Scientist: How does a nanobody grip a site where aromatic rings and acidic side chains sit among small polar residues, spread over helices and loops? The target is a bacterial metallo-beta-lactamase domain-containing protein.

Target sequence: MEGHDLVIIDAGHTDTAVSTCLYVPSAGLLVGGDVVYNGIHVYLGETDLRTRRDWIETLDRIESLSPTAVVAGHKKPDNQDAPGIIAETRQYLRDFDELNRSTSTAHELYEAMLARHPDRANPGSLWEASNAVKKQP

Starting nanobody: EVQLVESGGGLVQAGGSLRLSCAASGSISSALAIGWYRQAPGKQRVVVASITSGGTTNYSNSVKGRFTISRDNAKNTVYLQMNSLKPEDTAVYYCWLISRSMKSYWGQGTQVTVSS

Predicted starting complex, target first:
Amino acid sequence: MEGHDLVIIDAGHTDTAVSTCLYVPSAGLLVGGDVVYNGIHVYLGETDLRTRRDWIETLDRIESLSPTAVVAGHKKPDNQDAPGIIAETRQYLRDFDELNRSTSTAHELYEAMLARHPDRANPGSLWEASNAVKKQP
Amino acid sequence: EVQLVESGGGLVQAGGSLRLSCAASGSISSALAIGWYRQAPGKQRVVVASITSGGTTNYSNSVKGRFTISRDNAKNTVYLQMNSLKPEDTAVYYCWLISRSMKSYWGQGTQVTVSS
């Protein structure tokens, strides 16, 4: 980071709070913080349809920078810092919106997301998110 | 760093009751949620119940109406009261906590065996 240009990207509301990314153009490095998840179930319990759409727009924007490495704030210890986690995070959000619409209960949403994303860790984040979202008006 | 220690498992006849306890090594008020998963022989670990820091309780469909989760913040302890136990409830029960930073912690597990 020393002596390199740094670009701060305001990511808005993502999982729990206002988030920022740090992009280092000279290294092709995106430090995604809470904006990207790497192999971990995404916590969506403090989100709604609008904030999830805004989150997807942010993911589209950072993907357009064509980073060569992406560091997630929430990551399986052995996973690579692959740029593909931007697209994986976006797809997770889309699946959550789809399955939330097509399921009636939190338990159904939880199980459907587990089936769609069987290799992600930390299923408790999904359990809490599923219960929180199904309680929204 | 949080450590979770379960107790209260054992052998019980169908229709009986058990109360599981989970003691945490730190304040549970800083957690997003704490609760229980279980794993039956040869099966995946599945959710049983959770309770949020704000006191909201959530149950899997298979235990709703039979199990009750509660907590004592002063003791940093969560309880699972299990009534009307069935052989299908036989499993290792794991205490589980998710922090607000999305870190997950697991206990060592306690065996519950429900005989017919």

Colleague: It has to cover the rings while giving buried polar groups partners to replace water. All structures and outcomes here come from computation, and none from experiment. Numbering runs sequentially along each chain, without an antibody scheme. Each round is compared with the baseline, the best design so far.

Scientist: Take R100H with S101V, in the binder's CDR3. R100 only grazes target E46, and S101 target H74.

Colleague: Predicted affinity falls sharply, and no reliable pose emerges. Such faint contacts don't explain the loss, and neither mutation can be blamed alone.

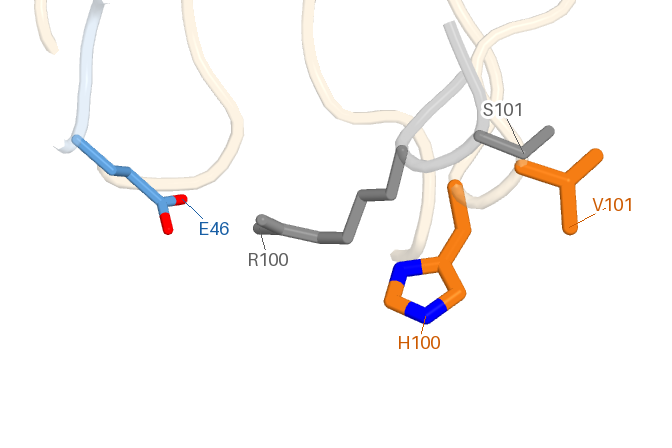
R100H and S101V near target E46, overlaid on the baseline pose, with old side chains gray, new ones orange and target residues blue. In every panel, a dashed line is a polar contact in that particular model; the description keeps to bonds found in a majority of the models.

Scientist: What about N58Y with M102N? In CDR2, N58 lies against target W127 and N131 and hydrogen-bonds to K135. In CDR3, M102 rests on target Y43 and H74, its backbone bonding to N122.

Colleague: The pair is predicted to destabilize the complex greatly, leaving the binder's placement uncertain. Two contact patches change together, so either could be responsible.

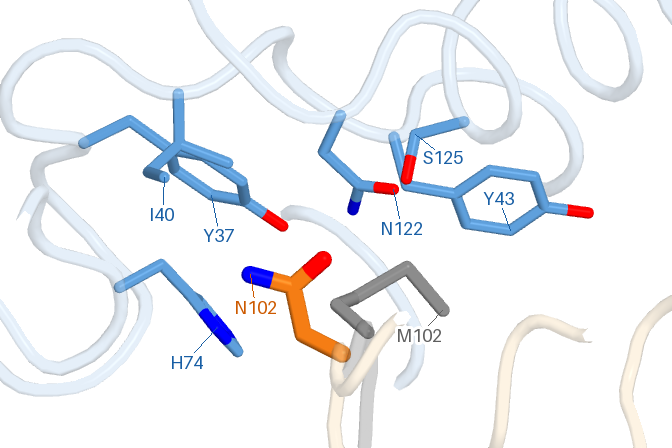
M102N overlaid on the baseline pose, near target Y43, H74 and N122.

Scientist: And N58E alone, replacing the amide beside target W127, N131 and K135?

Colleague: The modelled interface deteriorates badly, with no dependable pose. Glutamate could in principle pair with K135, but its extra length and charge may fit poorly against W127.

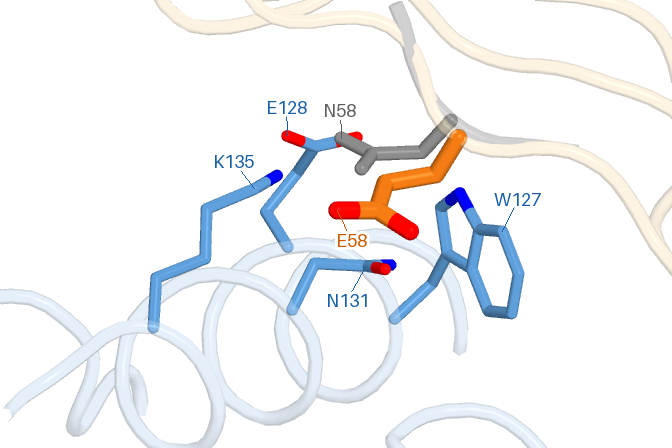
N58E overlaid on the baseline pose, among target W127, E128, N131 and K135.

Scientist: K103E reverses a charge in CDR3, where the lysine has no lasting contact with the target.

Colleague: Predicted affinity rises, and E103 joins the baseline. It has no steady partner either, so contacts don't explain the gain. Less positive charge might suit the loop's conformation.

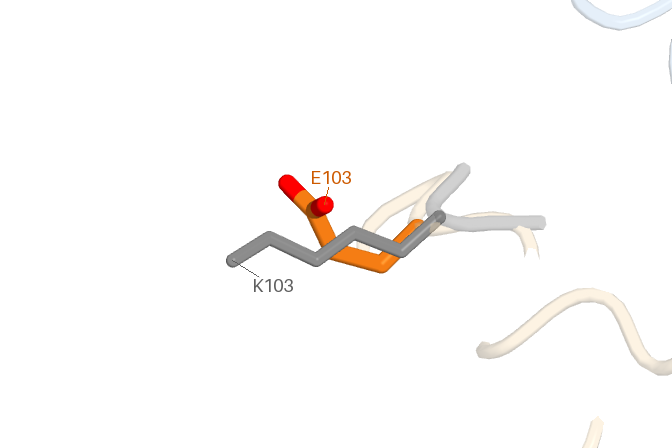
K103E, with no target residue close enough to draw.

Scientist: In CDR2, T56 just brushes target K135. What does T56Y do?

Colleague: It is predicted to destabilize the complex severely, and no pose can be trusted. The old contact explains little, though a large ring may not fit there.

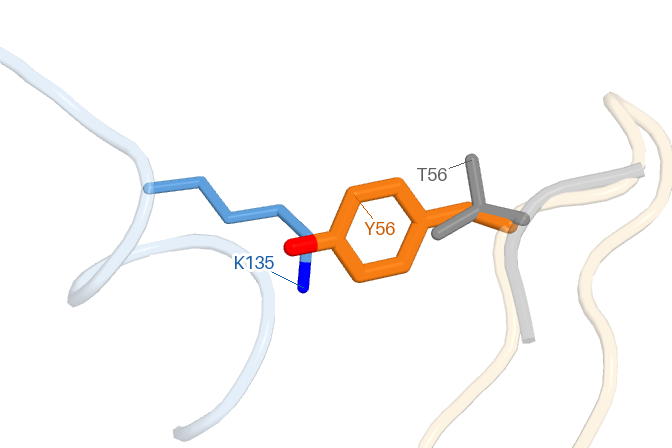
T56Y overlaid on the baseline pose, beside target K135.

Scientist: Suppose N58E comes back, now alongside E103. N58 still meets target W127, N131 and K135.

Colleague: Predicted affinity again drops steeply, without a settled pose. The changed charge in CDR3 doesn't appear to make glutamate acceptable here.

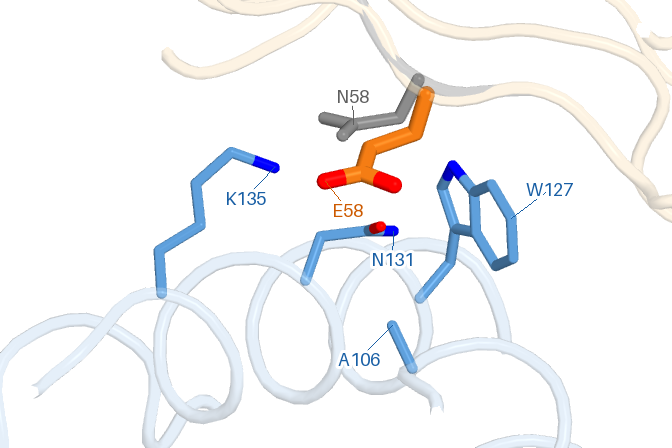
N58E overlaid on the baseline pose, near target A106, W127, N131 and K135.

Scientist: How about N58D with R100A? N58 has those same partners, and in this baseline R100 forms a salt bridge with target E46.

Colleague: The modelled interface deteriorates greatly, and the arrangement becomes unclear. Aspartate keeps asparagine's size but lacks its hydrogen-bond donor, while alanine cannot make the salt bridge. Either could matter.

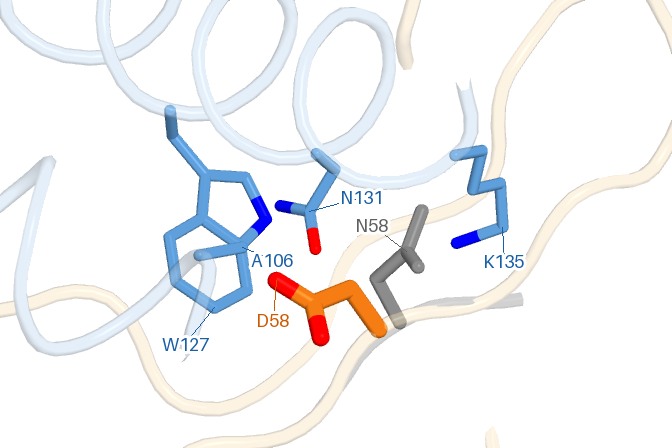
N58D overlaid on the baseline pose, near target A106, W127, N131 and K135.

Scientist: Next, W96L with R100Y. In CDR3, W96 covers target G124, W127 and E128, while R100 pairs with E46.

Colleague: Together they are predicted to destabilize the complex heavily, and no credible pose results. Leucine offers less surface to the helix and tyrosine lacks the positive charge, but the effects can't be separated.

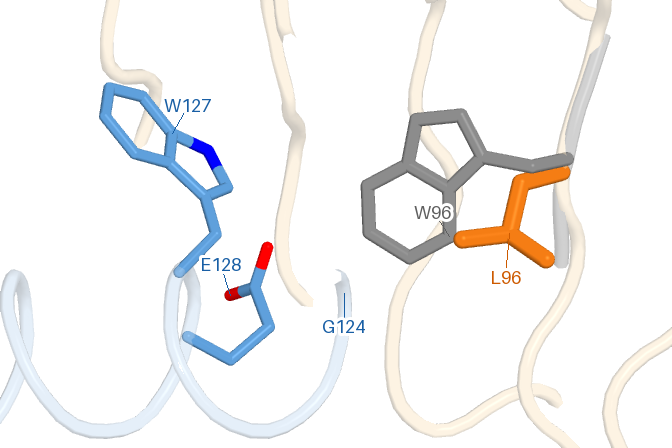
W96L overlaid on the baseline pose, facing target G124, W127 and E128.

Scientist: N58H offers a polar ring where the amide meets target W127, N131 and K135. How does it fare?

Colleague: There is a large fall in predicted affinity, with the pose unresolved. Histidine can donate and accept hydrogen bonds, so polarity alone seems insufficient. Shape probably counts too.

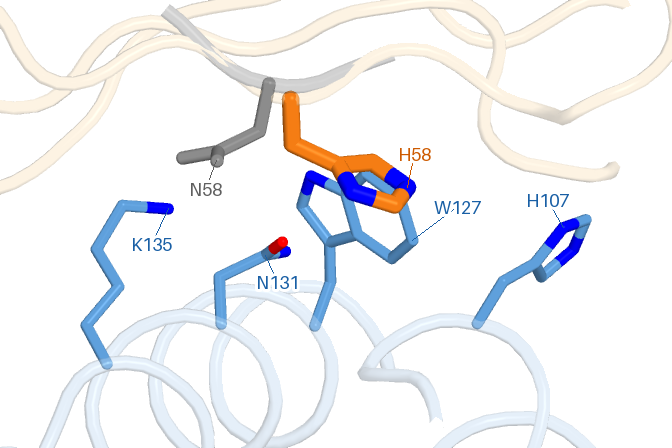
N58H overlaid on the baseline pose, near target H107, W127, N131 and K135.

Scientist: In CDR3, I98 sits against target S125. What happens with I98H?

Colleague: The modelled interface deteriorates. Histidine makes only glancing contact with target Y43 and S125, suggesting that a flat, polar ring fills this space less well than isoleucine.

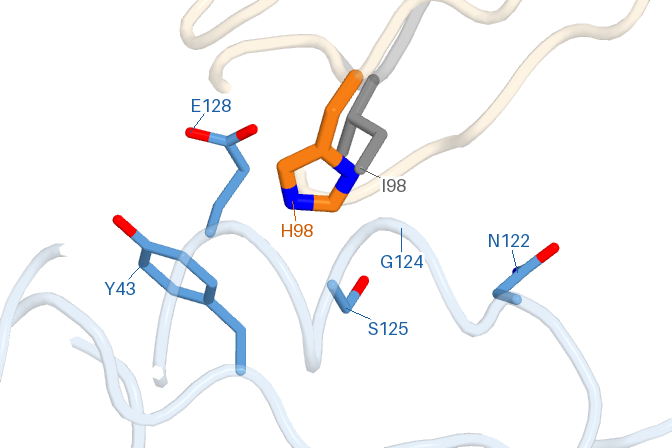
I98H among target Y43, N122, G124, S125 and E128.

Scientist: And N58R, putting a long cation where the amide touches target W127, N131 and K135?

Colleague: Predicted affinity falls a long way, with no convincing pose. Repulsion from K135 is possible, but acidic and neutral replacements also fare poorly. The shared explanation may be a close fit around a small, uncharged amide.

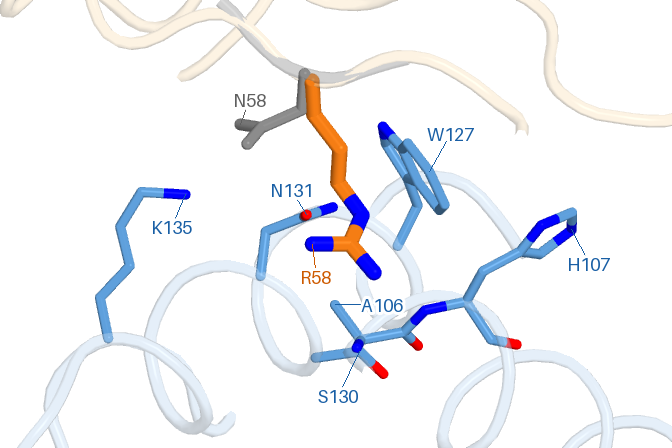
N58R overlaid on the baseline pose, near target H107, W127, N131 and K135.

Scientist: M102K changes the CDR3 methionine that leans on target Y43 and H74. What follows?

Colleague: The modelled interface improves greatly, and K102 is carried forward. It lies against target D15 and Y43 and forms a salt bridge with E46. Lysine probably suits this spot because its hydrocarbon stem covers the ring while its tip reaches the acid. Binder E103 also gains a hydrogen bond to target H74, although bonds from binder Y37 to target Y110 and from binder N61's backbone to target H107 are lost.

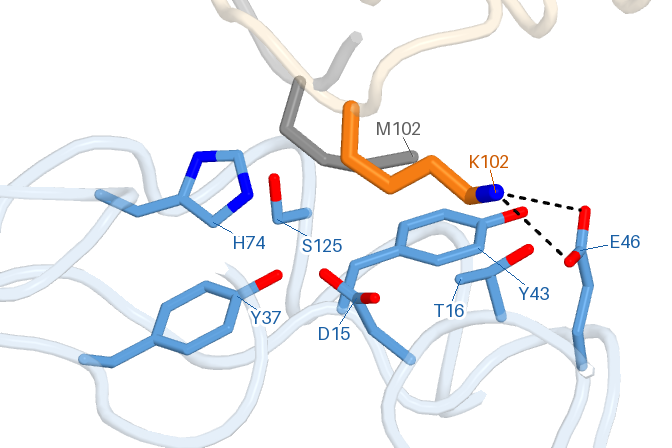
M102K near target D15, Y43, E46 and H74.

Scientist: S104K puts another lysine in CDR3. The serine nestles against target N122 and hydrogen-bonds to it.

Colleague: This is predicted to destabilize the complex drastically, and the pose is in doubt. A long, charged chain may be too much for the space beside N122.

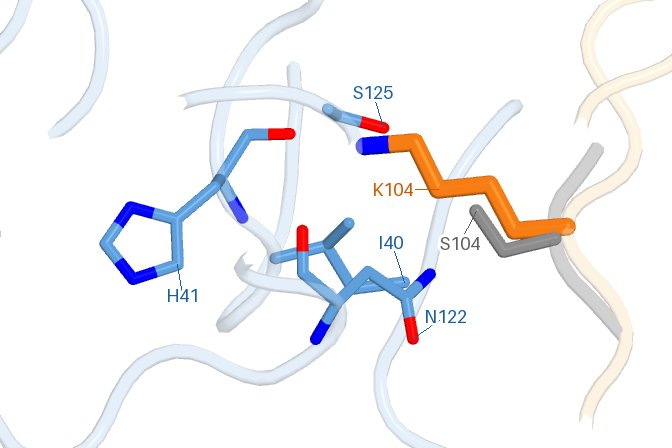
S104K overlaid on the baseline pose, near target I40, H41, N122 and S125.

Scientist: Consider L32F with Y59A. In CDR1, L32 contacts target Y43, and in CDR2, Y59 skims W127.

Colleague: Predicted affinity falls. F32 touches target Y43 and now E46, while A59 still skims W127. The ring might disturb the region around the salt bridge, or losing tyrosine might loosen CDR2, but the contacts don't decide it.

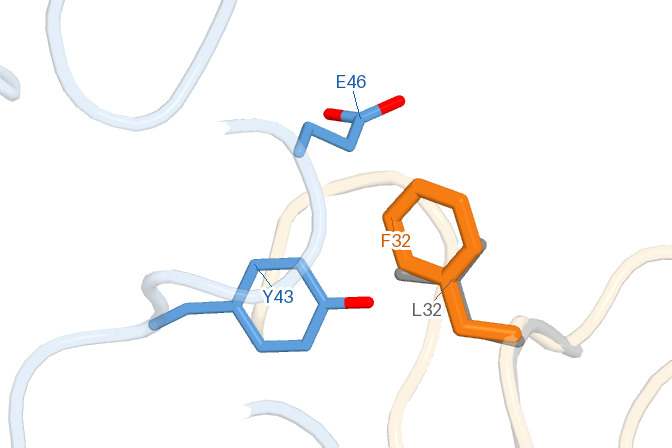
L32F beside target Y43 and E46.

Scientist: What if I98V shortens the side chain resting on target S125?

Colleague: The modelled interface deteriorates. Valine scarcely reaches S125, so the missing carbon probably leaves a gap. As with histidine, the packing loosens.

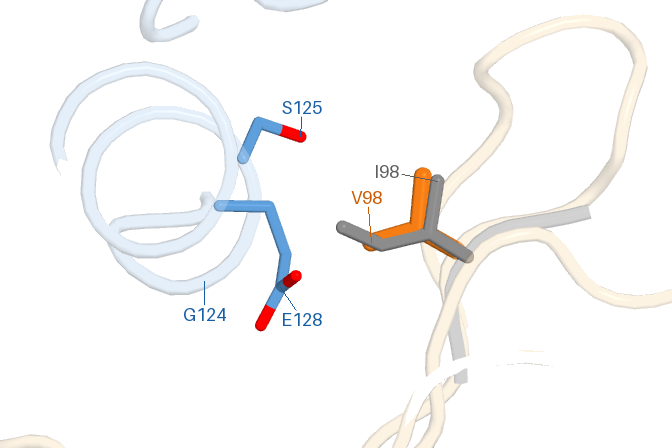
I98V near target G124, S125 and E128.

Scientist: Now A33Y with S104R. In CDR1, A33 abuts target E128, and S104 has its hydrogen bond to N122.

Colleague: A steep drop in predicted affinity follows, with no well-defined pose. Both mutations add bulk where small residues meet the target. Crowding would agree with S104K, though A33Y is never tested alone.

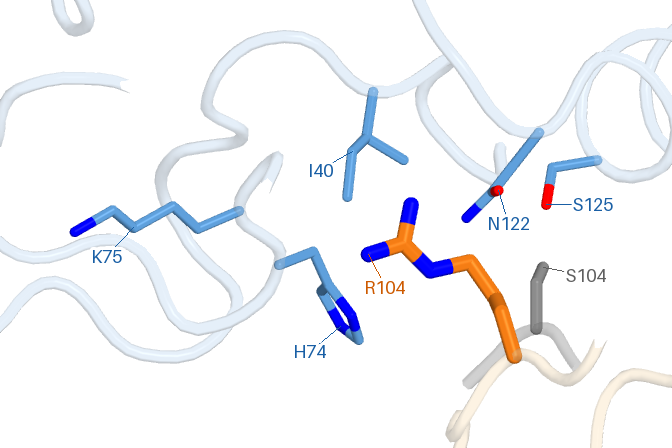
S104R overlaid on the baseline pose, near target I40, H74, N122 and S125.

Scientist: And I98L with S104G? I98 rests on target S125, and S104 touches and bonds to N122.

Colleague: The pair is predicted to stabilize the complex, and both enter the baseline. L98 reaches target Y43, S125 and E128, while G104 hardly meets N122. Binder Y37 hydrogen-bonds to target Y110 and the backbone of P123, and binder K102's backbone bonds to N122. Leucine's branching may fill the space better, and glycine may let the loop settle, but neither earns the credit alone.

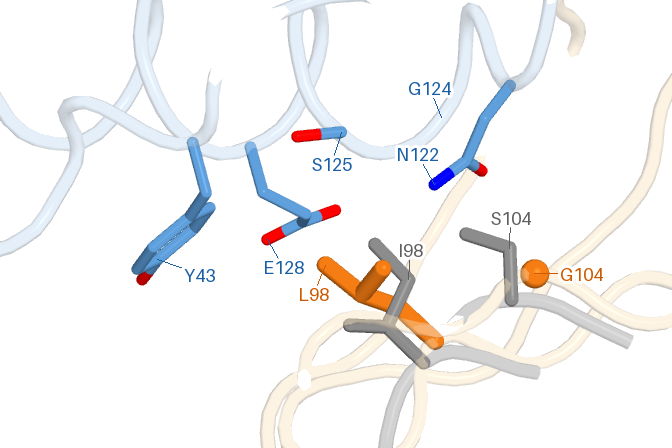
I98L and S104G near target Y43, N122, G124, S125 and E128.

Scientist: Which design comes out best overall?

Colleague: The one carrying I98L, M102K, K103E and S104G. Its modelled interface is confidently placed, and its predicted affinity is far above the start.

Final nanobody: EVQLVESGGGLVQAGGSLRLSCAASGSISSALAIGWYRQAPGKQRVVVASITSGGTTNYSNSVKGRFTISRDNAKNTVYLQMNSLKPEDTAVYYCWLLSRSKEGYWGQGTQVTVSS

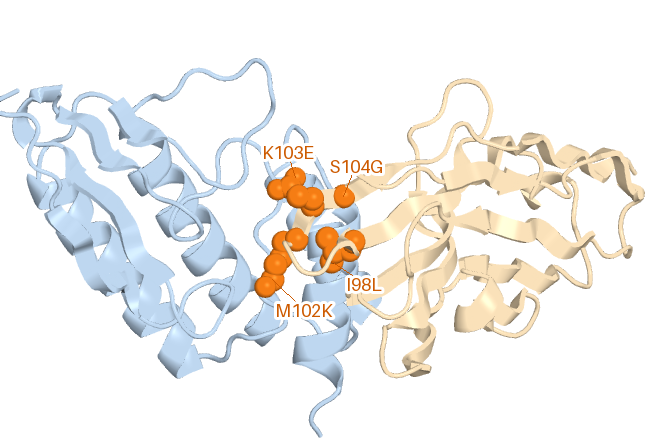
The final complex, with the target pale blue, the binder pale orange and side chains that differ from the start as orange spheres.

Scientist: So what does this target want from a binder?

Colleague: At the loops, the predictions favor a long, positive side chain at binder position 102, lying along target Y43 and pairing with E46. Beside it they favor glutamate at 103, which bonds to target H74, and a small residue at 104. Position 98 seems to need an aliphatic side chain larger than valine, with leucine bridging target Y43 and the helix.

Along that helix, they favor keeping asparagine at binder position 58, against target W127 and N131. Binder W96 covers target G124, W127 and E128, binder S50 bonds to W127 and E128, and binder A33 and L32 touch E128 and Y43 respectively. The framework contributes too: binder Y37 and V47 meet target Y110, N61 meets H107, and W106 meets P123. These supporting residues are never changed alone, so the case for them rests mainly on their modelled contacts.

The predictions argue against charge or extra bulk at 58, tyrosine at 56, histidine or valine at 98, and long, basic side chains at 104. Replacing R100 also calls for caution, although it only ever changes alongside another mutation.